The surface this nanobody covered was formed mostly by two helical stretches of its target, a bacterial T6SS transcription factor RovC-like DNA binding domain-containing protein. One stretch offered a patch of isoleucine and leucine, with acidic residues at its edge. The other, interrupted by a short loop, presented a tyrosine, an arginine and more leucines.

Target sequence: MSLSGAPSKDTSLVSPSNSLPIKDVAPSEPHVTEYDREHITIYLRLLDAAEDKASWEEAAQIVLGIDPAREPERARRAHETHLARARWLSAKGYRDLLREG

Starting nanobody (VHH, 124 residues): QWQLVESGGGLVQAGGSLRLSCTASGRSISTYVMGWYRQTAGNEREWVAYILTGGDTDYADSVKGRFTISRDNAKNTVYLQMNSLKPEDTAVYYCAAARFAFVITRGNPLYISWGQGTPVTVSS

The two are predicted to dock like this:
């Protein structure tokens, strides 16, 4: 059963990720993008996972929904770029944008 | 879960100074944008200041030049130094934590962690 909604056997996760699809590579624009605004929950969960010292494999599986055993390169790249994006947004990424928002 | 606890409020004469503190427990502030809001009776909370994880700061126009936000990650504490206080600064001051500044200034309050507040009264 490849079900819409949480897939059956791949749905051992207690809390499925956000409904919006993620890209394999996070934005790198020097400003907050619409994708960033739509994926705040993903970024929050990645930052929390890093603070809790979760491995990149755990974070990719649980937060991004990418199986690191089946797709290790995709999982690693998605995790690395999205975590880096979240850290950039937290450290510097929207100071210049406050006047517009 | 974590808690944010403000302290340092009180009564002060106009022109005076106060230093507010906000100490976090349960999580480290080092990966959070920290901020201060204030609220007078019958009004919505007004953003006052934030400090990014990288240390950069910004302030509401009404407090620029008088207030300074700072953080001490080792003590898990954020400060608001309030100088040249005016009666208009009278409010309950709330510590706020979020992952991103756009959440602090204009974001969804569900993504903000709040303290309980510390009252500040500035007498004329």
């Amino acid at each position: 059963m490849s079900l819409s909604g949480a897939p059956s056997k791949d749905t051992s996760l207690v809390s499925p990720s956000n409904s919006l699809p993620i890209k394999d590579v996070a934005p790198s624009e020097p400003h907050v993008t619409e994708y960033d605004r739509e994926h705040i929950t993903i970024y929050l969960r990645l930052l929390d996972a890093a603070e809790d010292k979760a491995s990149w494999e755990e974070a990719a599986q649980i937060v991004l929904g990418i199986d690191p055993a089946r797709e290790p390169e995709r999982a690693r790249r998605a995790h690395e770029t999205h975590l880096a994006r979240a850290r950039w947004l937290s450290a510097k990424g929207y100071r210049d944008l406050l006047r517009e928002g | 879960q974590w808690q944010l606890v403000e302290s340092g409020g009180g009564l002060v004469q106009a022109g005076g100074s106060l230093r507010l503190s906000c100490t976090a427990s349960g999580r480290s502030i080092s990966t959070y944008v920290m901020g201060w809001y204030r609220q007078t009776a019958g009004n919505e909370r007004e953003w006052v200041a934030y400090i990014l994880t990288g240390g950069d700061t910004d302030y509401a126009d009404s407090v620029k030049g008088r207030f300074t936000i700072s953080r001490d990650n080792a003590k898990n504490t954020v400060y608001l130094q309030m100088n040249s206080l005016k009666p208009e600064d009278t409010a309950v001051y709330y510590c706020a934590a979020a992952r991103f500044a756009f959440v602090i200034t204009r974001g969804n309050p569900l993504y903000i962690s709040w303290g309980q507040g510390t009252p500040v009264t500035v007498s004329s």

Nothing here was measured at the bench: the structures and the binding outcomes are all computed predictions. Residues are numbered sequentially along each chain, without an antibody numbering scheme. At each step, a script made one replacement in the current lead, meaning the best design up to that point.

## Step 1: Y50H

In the computational screen, Y50H was predicted to leave binding about unchanged. The binder's Y50, in CDR2, had rested against target L98, whereas histidine leaned on target Y94. Trading one ring contact for another may have been a roughly even exchange. The starting design remained the current lead.

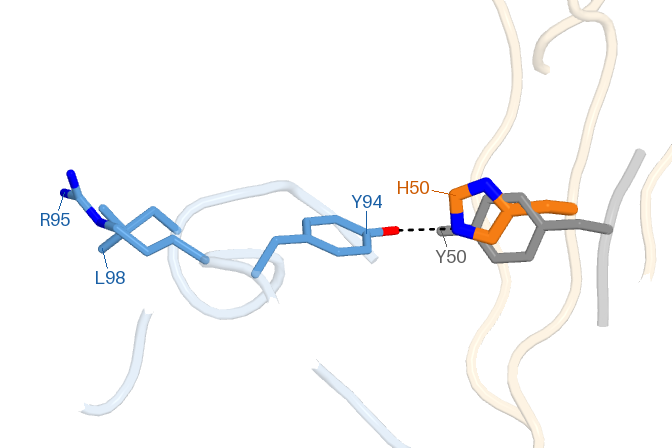
Y50H, with the old side chain in gray, the new one in orange, and target Y94, R95 and L98 in blue. In every panel, a dashed line is a polar contact in that particular model; some don't hold up in repeat predictions, and the text doesn't count them.

## Step 2: V103F

Per the model, V103F probably enhanced recognition of the target by a wide margin. Valine at this CDR3 position had made no steady contact, but phenylalanine reached target I40 and L44, plausibly burying more of that greasy patch. The pose also shifted: binder L52 settled against target K92 and G93, and the salt bridge to target R95 passed from binder D56 to D58. V103F was carried forward.

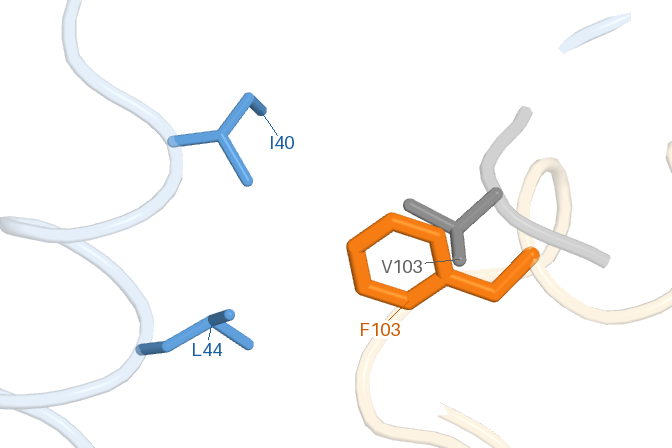
V103F beside target I40 and L44.

## Step 3: V33H

Carrying V33H, the binder was predicted to bind far less well than the current lead. Valine in CDR1 had only grazed target S90, and histidine formed a hydrogen bond to that residue's backbone. The pose moved, adding some polar contacts but costing binder L52 its hold on the target loop and returning the target R95 salt bridge to binder D56. The larger side chain may have fitted only by displacing its neighbors, and it was not kept.

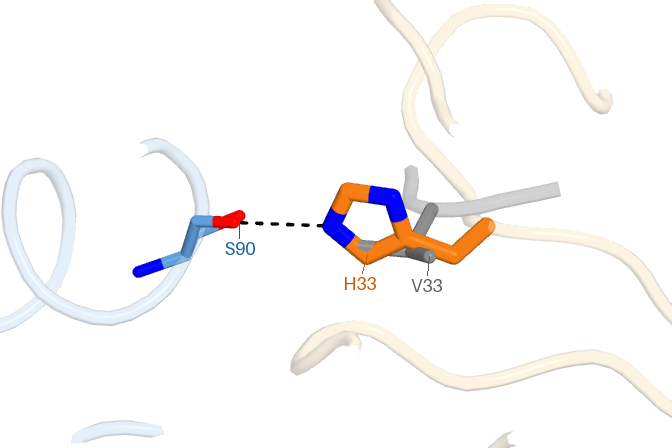
V33H beside target S90.

## Step 4: R99Y

For predicted binding, R99Y was harmful. The binder's R99, in CDR3, had done two jobs, lying along target L44 and L47 while forming salt bridges with target D48 and E51. In a shifted pose, tyrosine touched all four and hydrogen-bonded to target D48 and the backbone of S90. It carried no charge, however, and the new contacts apparently could not repay the lost salt bridges. Arginine stayed.

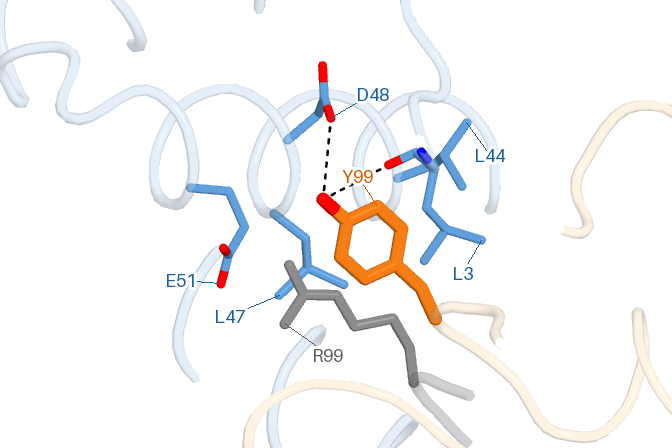
R99Y with target L3, L44, L47, D48 and E51.

## Step 5: F100I

The screen predicted that F100I would weaken binding greatly. The CDR3 phenylalanine had nestled among target I40, L44, L47, L89 and S90, spanning both helical stretches. Isoleucine retained only I40 and L89, the pose shifted, and binder F102 came away from target I40. Since both side chains are hydrophobic, the size and shape of the ring were probably what mattered. The lead kept F100.

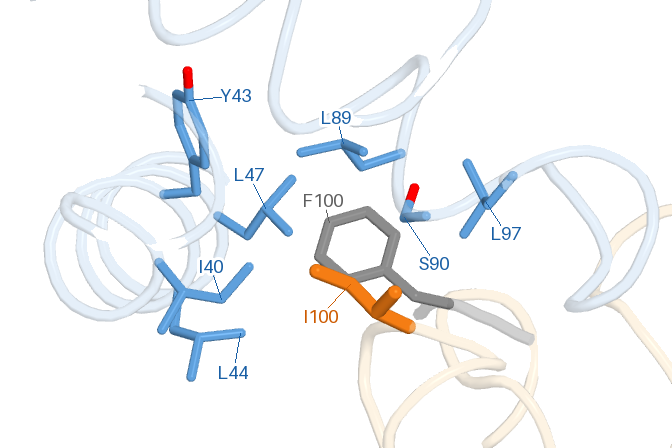
F100I among target I40, Y43, L44, L47, L89, S90 and L97.

## Step 6: T105V

According to the model, T105V probably improved recognition of the target. Threonine at this CDR3 position had lacked a steady partner, while valine sat against target Y94. The two are nearly the same shape, with a methyl in valine where threonine has a hydroxyl, so a less polar surface likely suited the aromatic ring. T105V joined V103F in the current lead.

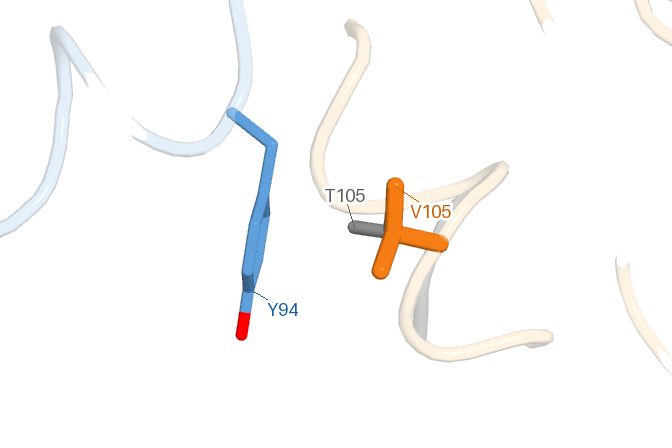
T105V beside target Y94.

## Step 7: R106F

With R106F, the binder was severely impaired in predicted binding relative to the current lead. The CDR3 arginine had both pressed against target Y94 and hydrogen-bonded to it. Phenylalanine's side chain cannot make that bond, which may have contributed, but the variant could not be placed reliably on the target, so its contacts offered no explanation. It was set aside.

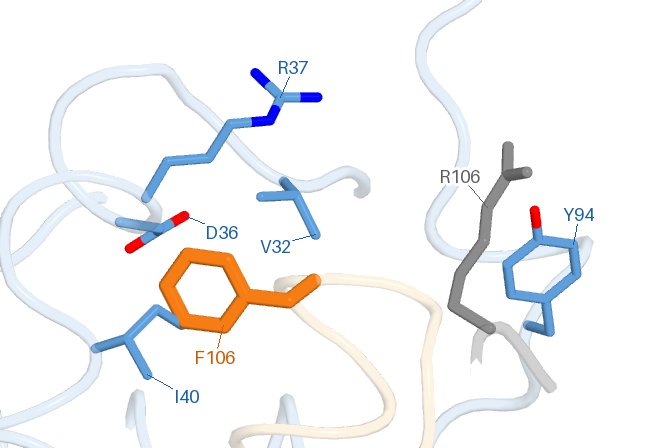
R106F, laid onto the earlier design's pose, with target V32, D36, R37, I40 and Y94.

## Step 8: D58G

For binding to the target, D58G was computed to be detrimental. The CDR2 aspartate had formed a salt bridge with target R95, and glycine made no lasting contact. Binder R99 also lost its salt bridge to target E51, although it gained a bond to the backbone of target L47, and binder F102 reached target L98. In this design, the lost charge pairs may have outweighed those gains. D58 was retained.

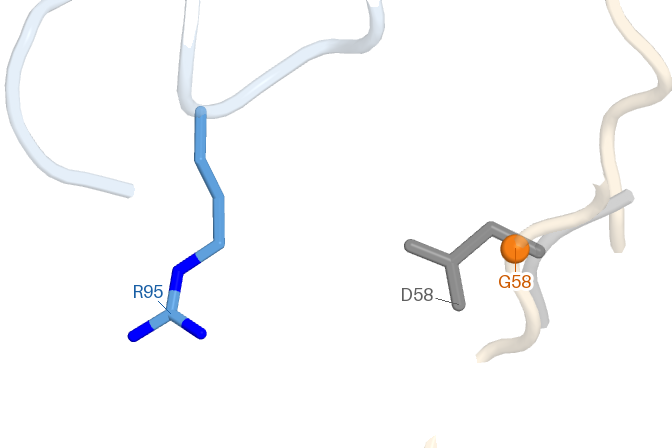
D58G beside target R95.

## Step 9: R99W

In the screen, R99W was predicted to weaken binding sharply. Tryptophan still covered target L44 and L47, and hydrogen-bonded to target D48 and the backbone of S90, but the salt bridges to D48 and E51 were gone. The pose shifted, separating binder Y50 from target Y94 and binder L52 from target K92. As with tyrosine, an aromatic ring seemed a poor substitute for a flexible, positive side chain. The lead was unchanged.

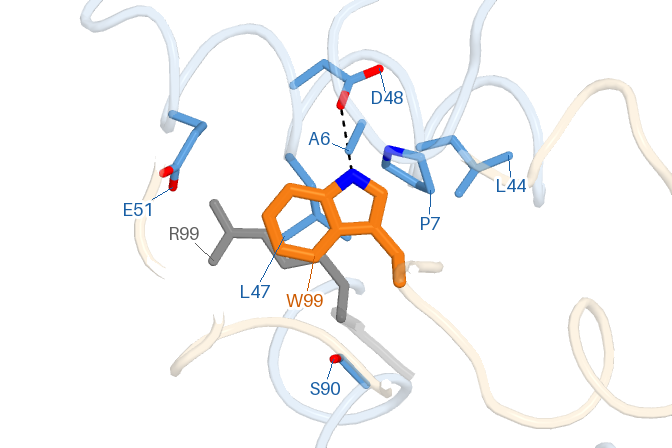
R99W with target residues including L44, L47, D48, E51 and S90.

## Step 10: R27Y

Per the model, R27Y probably impaired recognition badly. The CDR1 arginine had formed a salt bridge with target D48 and rested on E51, and tyrosine kept only the latter contact. Farther away, binder R106 lost its packing against target Y94. Removing a charge pair at the acidic edge was a plausible cause, though the bulky ring may also have mattered. The replacement was dropped.

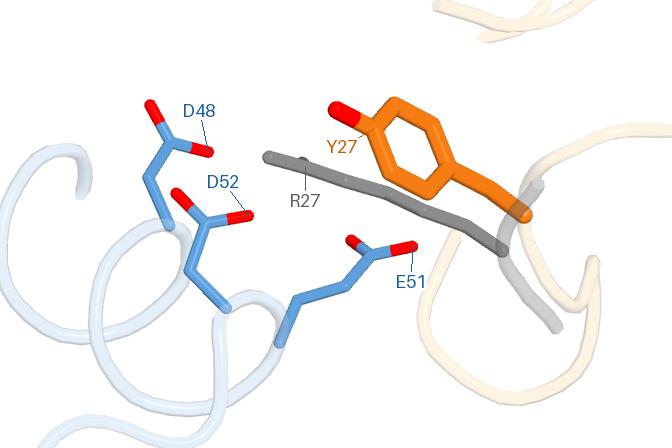
R27Y near target D48, E51 and D52.

## Step 11: L52S

Carrying L52S, the binder was improved in predicted binding over the current lead. The CDR2 leucine had lain against target K92 and G93, whereas serine tucked against target A91 and hydrogen-bonded to its backbone. Binder T53 gained a backbone-to-backbone bond with target S90, and binder Y32 gained packing and a hydrogen bond with target E51. A small polar residue probably let CDR2 fit the target's main chain more closely. L52S was carried forward alongside V103F/T105V.

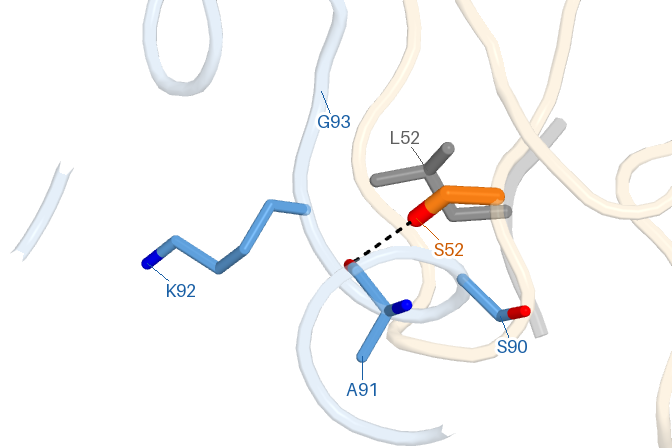
L52S with target S90, A91, K92 and G93.

## Step 12: D58G

For predicted binding, D58G was essentially inconsequential in the lead that now contained S52. Glycine again gave up the salt bridge to target R95, but this time no other contacts changed. The new CDR2 hydrogen bonds may have made that bridge dispensable, a reminder that the cost of a replacement can depend on its surroundings. With nothing clearly gained, D58 stayed.

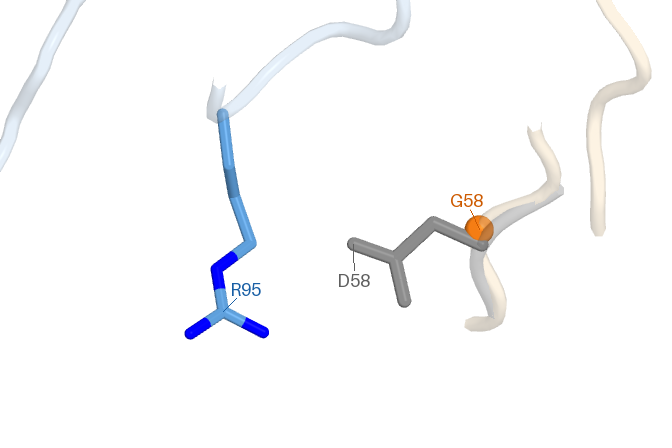
D58G shown with target R95.

## Step 13: S28T

The screen predicted that S28T would leave binding much as it was. Serine and threonine at this CDR1 position both merely brushed target E51, so the extra methyl group presumably had little to engage or disturb. The lead kept serine.

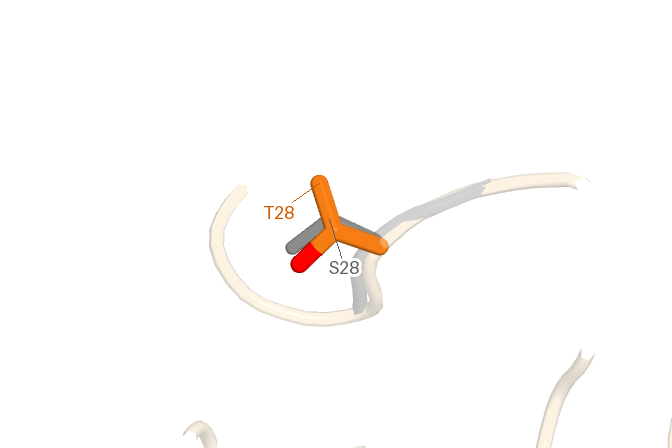
S28T, with the old binder laid onto the new pose and no target residue close enough to draw.

## Step 14: G54L

By the model's estimate, G54L probably impaired recognition of the target. The CDR2 glycine had skimmed target S90 and A91. Leucine made fuller contact with A91, but binder Y32 lost its packing on target E51. The contacts explained little more, although the loop may have needed glycine's small size or backbone freedom. G54 remained.

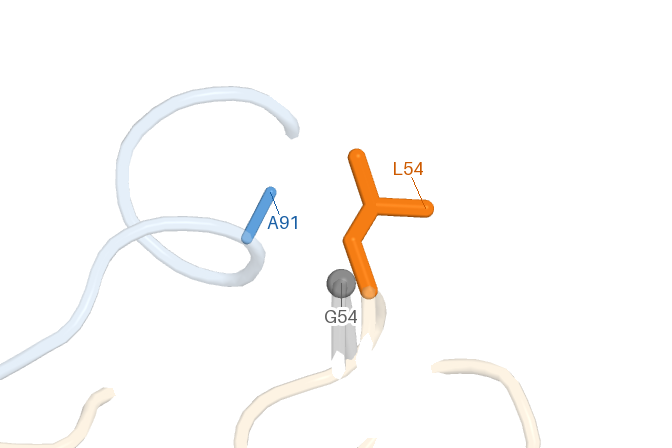
G54L beside target A91.

## Step 15: R27H

With R27H, the binder was about level with the current lead in predicted binding. In this lead, binder R27 touched target E51 but no longer had its salt bridge to D48. Histidine preserved the E51 contact and added a hydrogen bond, while binder Y111 reached target P7 and binder F103 left target I40. There may have been less to lose than with R27Y, but both the replacement and the lead differed, so the cause was uncertain. R27 stayed.

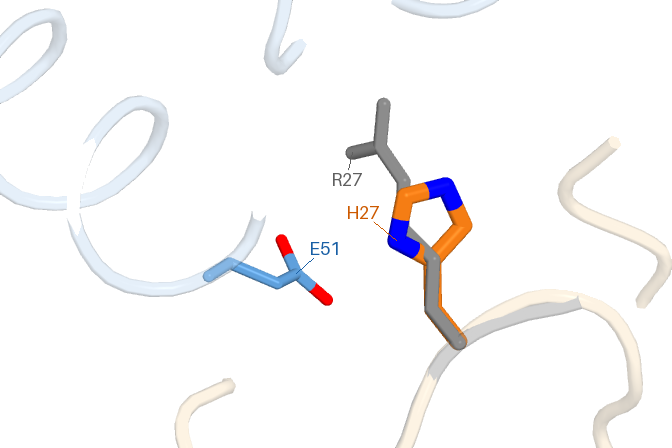
R27H beside target E51, with the old binder laid onto the new pose.

## Step 16: A101D

For modelled binding, A101D was very harmful. Both alanine and aspartate at this CDR3 position sat against target Y94, but aspartate brought a charge there without gaining a salt bridge, which was probably costly. Binder R27 and Y32 also lost their contacts with target E51, which bonded to binder T31 instead. Alanine was kept.

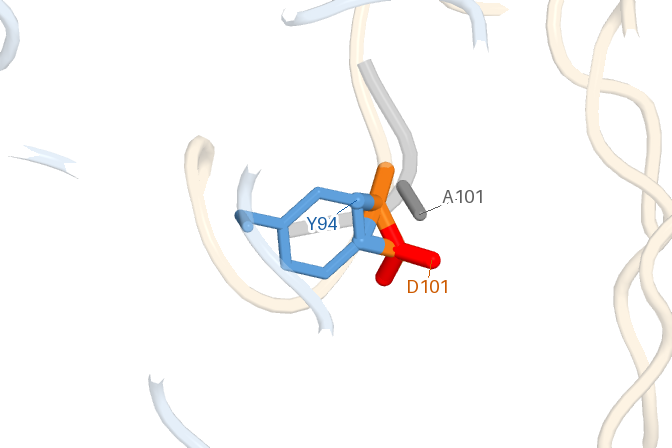
A101D beside target Y94, with the old binder laid onto the new pose.

## Step 17: F103Q

In the screen, F103Q was predicted to weaken binding. Where phenylalanine had covered target I40 and L44, glutamine hardly reached L44. Target E51 gained a hydrogen bond from binder T31 but lost its contacts with binder Y32 and its salt bridge with R99. Together with the earlier valine, this suggested that the position needed both reach and hydrophobicity. F103 stayed.

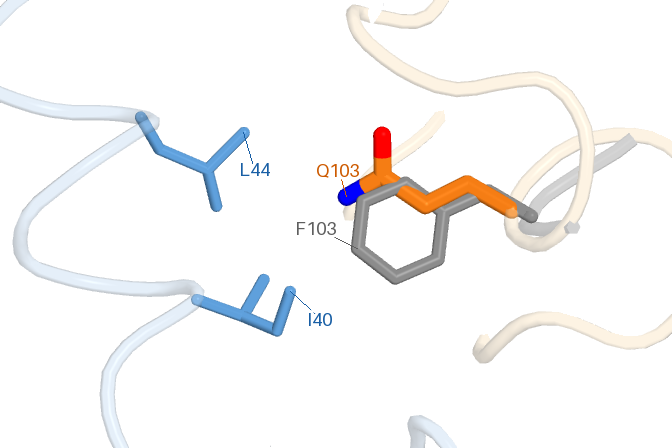
F103Q beside target I40 and L44.

## The final design

The best design of the series was L52S/V103F/T105V. It ranked far above the start in predicted binding, and its interface was modelled with confidence.

Final sequence: QWQLVESGGGLVQAGGSLRLSCTASGRSISTYVMGWYRQTAGNEREWVAYISTGGDTDYADSVKGRFTISRDNAKNTVYLQMNSLKPEDTAVYYCAAARFAFFIVRGNPLYISWGQGTPVTVSS

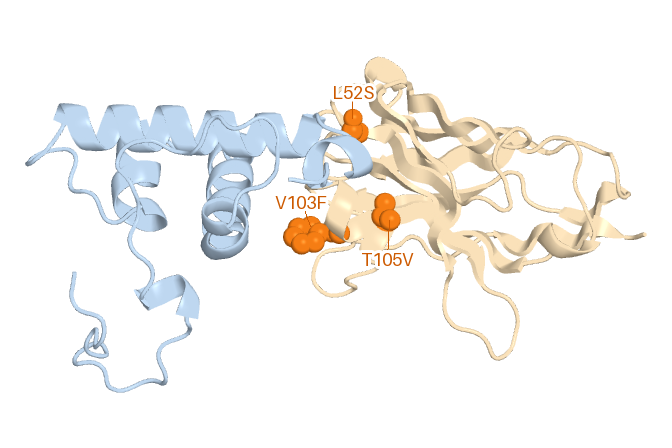
The whole final complex, with the target in pale blue, the binder in pale orange, and the side chains that differ from the start as orange spheres.

## What this target wants from a binder

The predictions favored a hydrophobic CDR3 core, with phenylalanines at binder positions 100 and 103 covering the patch around target I40 and L44. Beside them, binder position 99 did best as arginine, which could lie along the leucines and still pair with target D48 and E51. Around target Y94, the preferred binder residues were the small, nonpolar A101 and V105, together with the hydrogen-bonding R106.

In CDR2, the predictions favored small residues near target S90 and A91: serine at binder position 52 to bond with the backbone, and glycine at 54. Binder positions 28 and 50 each tolerated the one replacement tried, while results at 27 and 58 were mixed and would need checking in each new design.

The changes to avoid, on these predictions, were smaller or polar residues in place of the core phenylalanines, aromatic rings in place of binder R27, R99 or R106 (histidine at 27 excepted), a negative charge at 101, and added bulk at 33 or 54, even where it brought a new contact.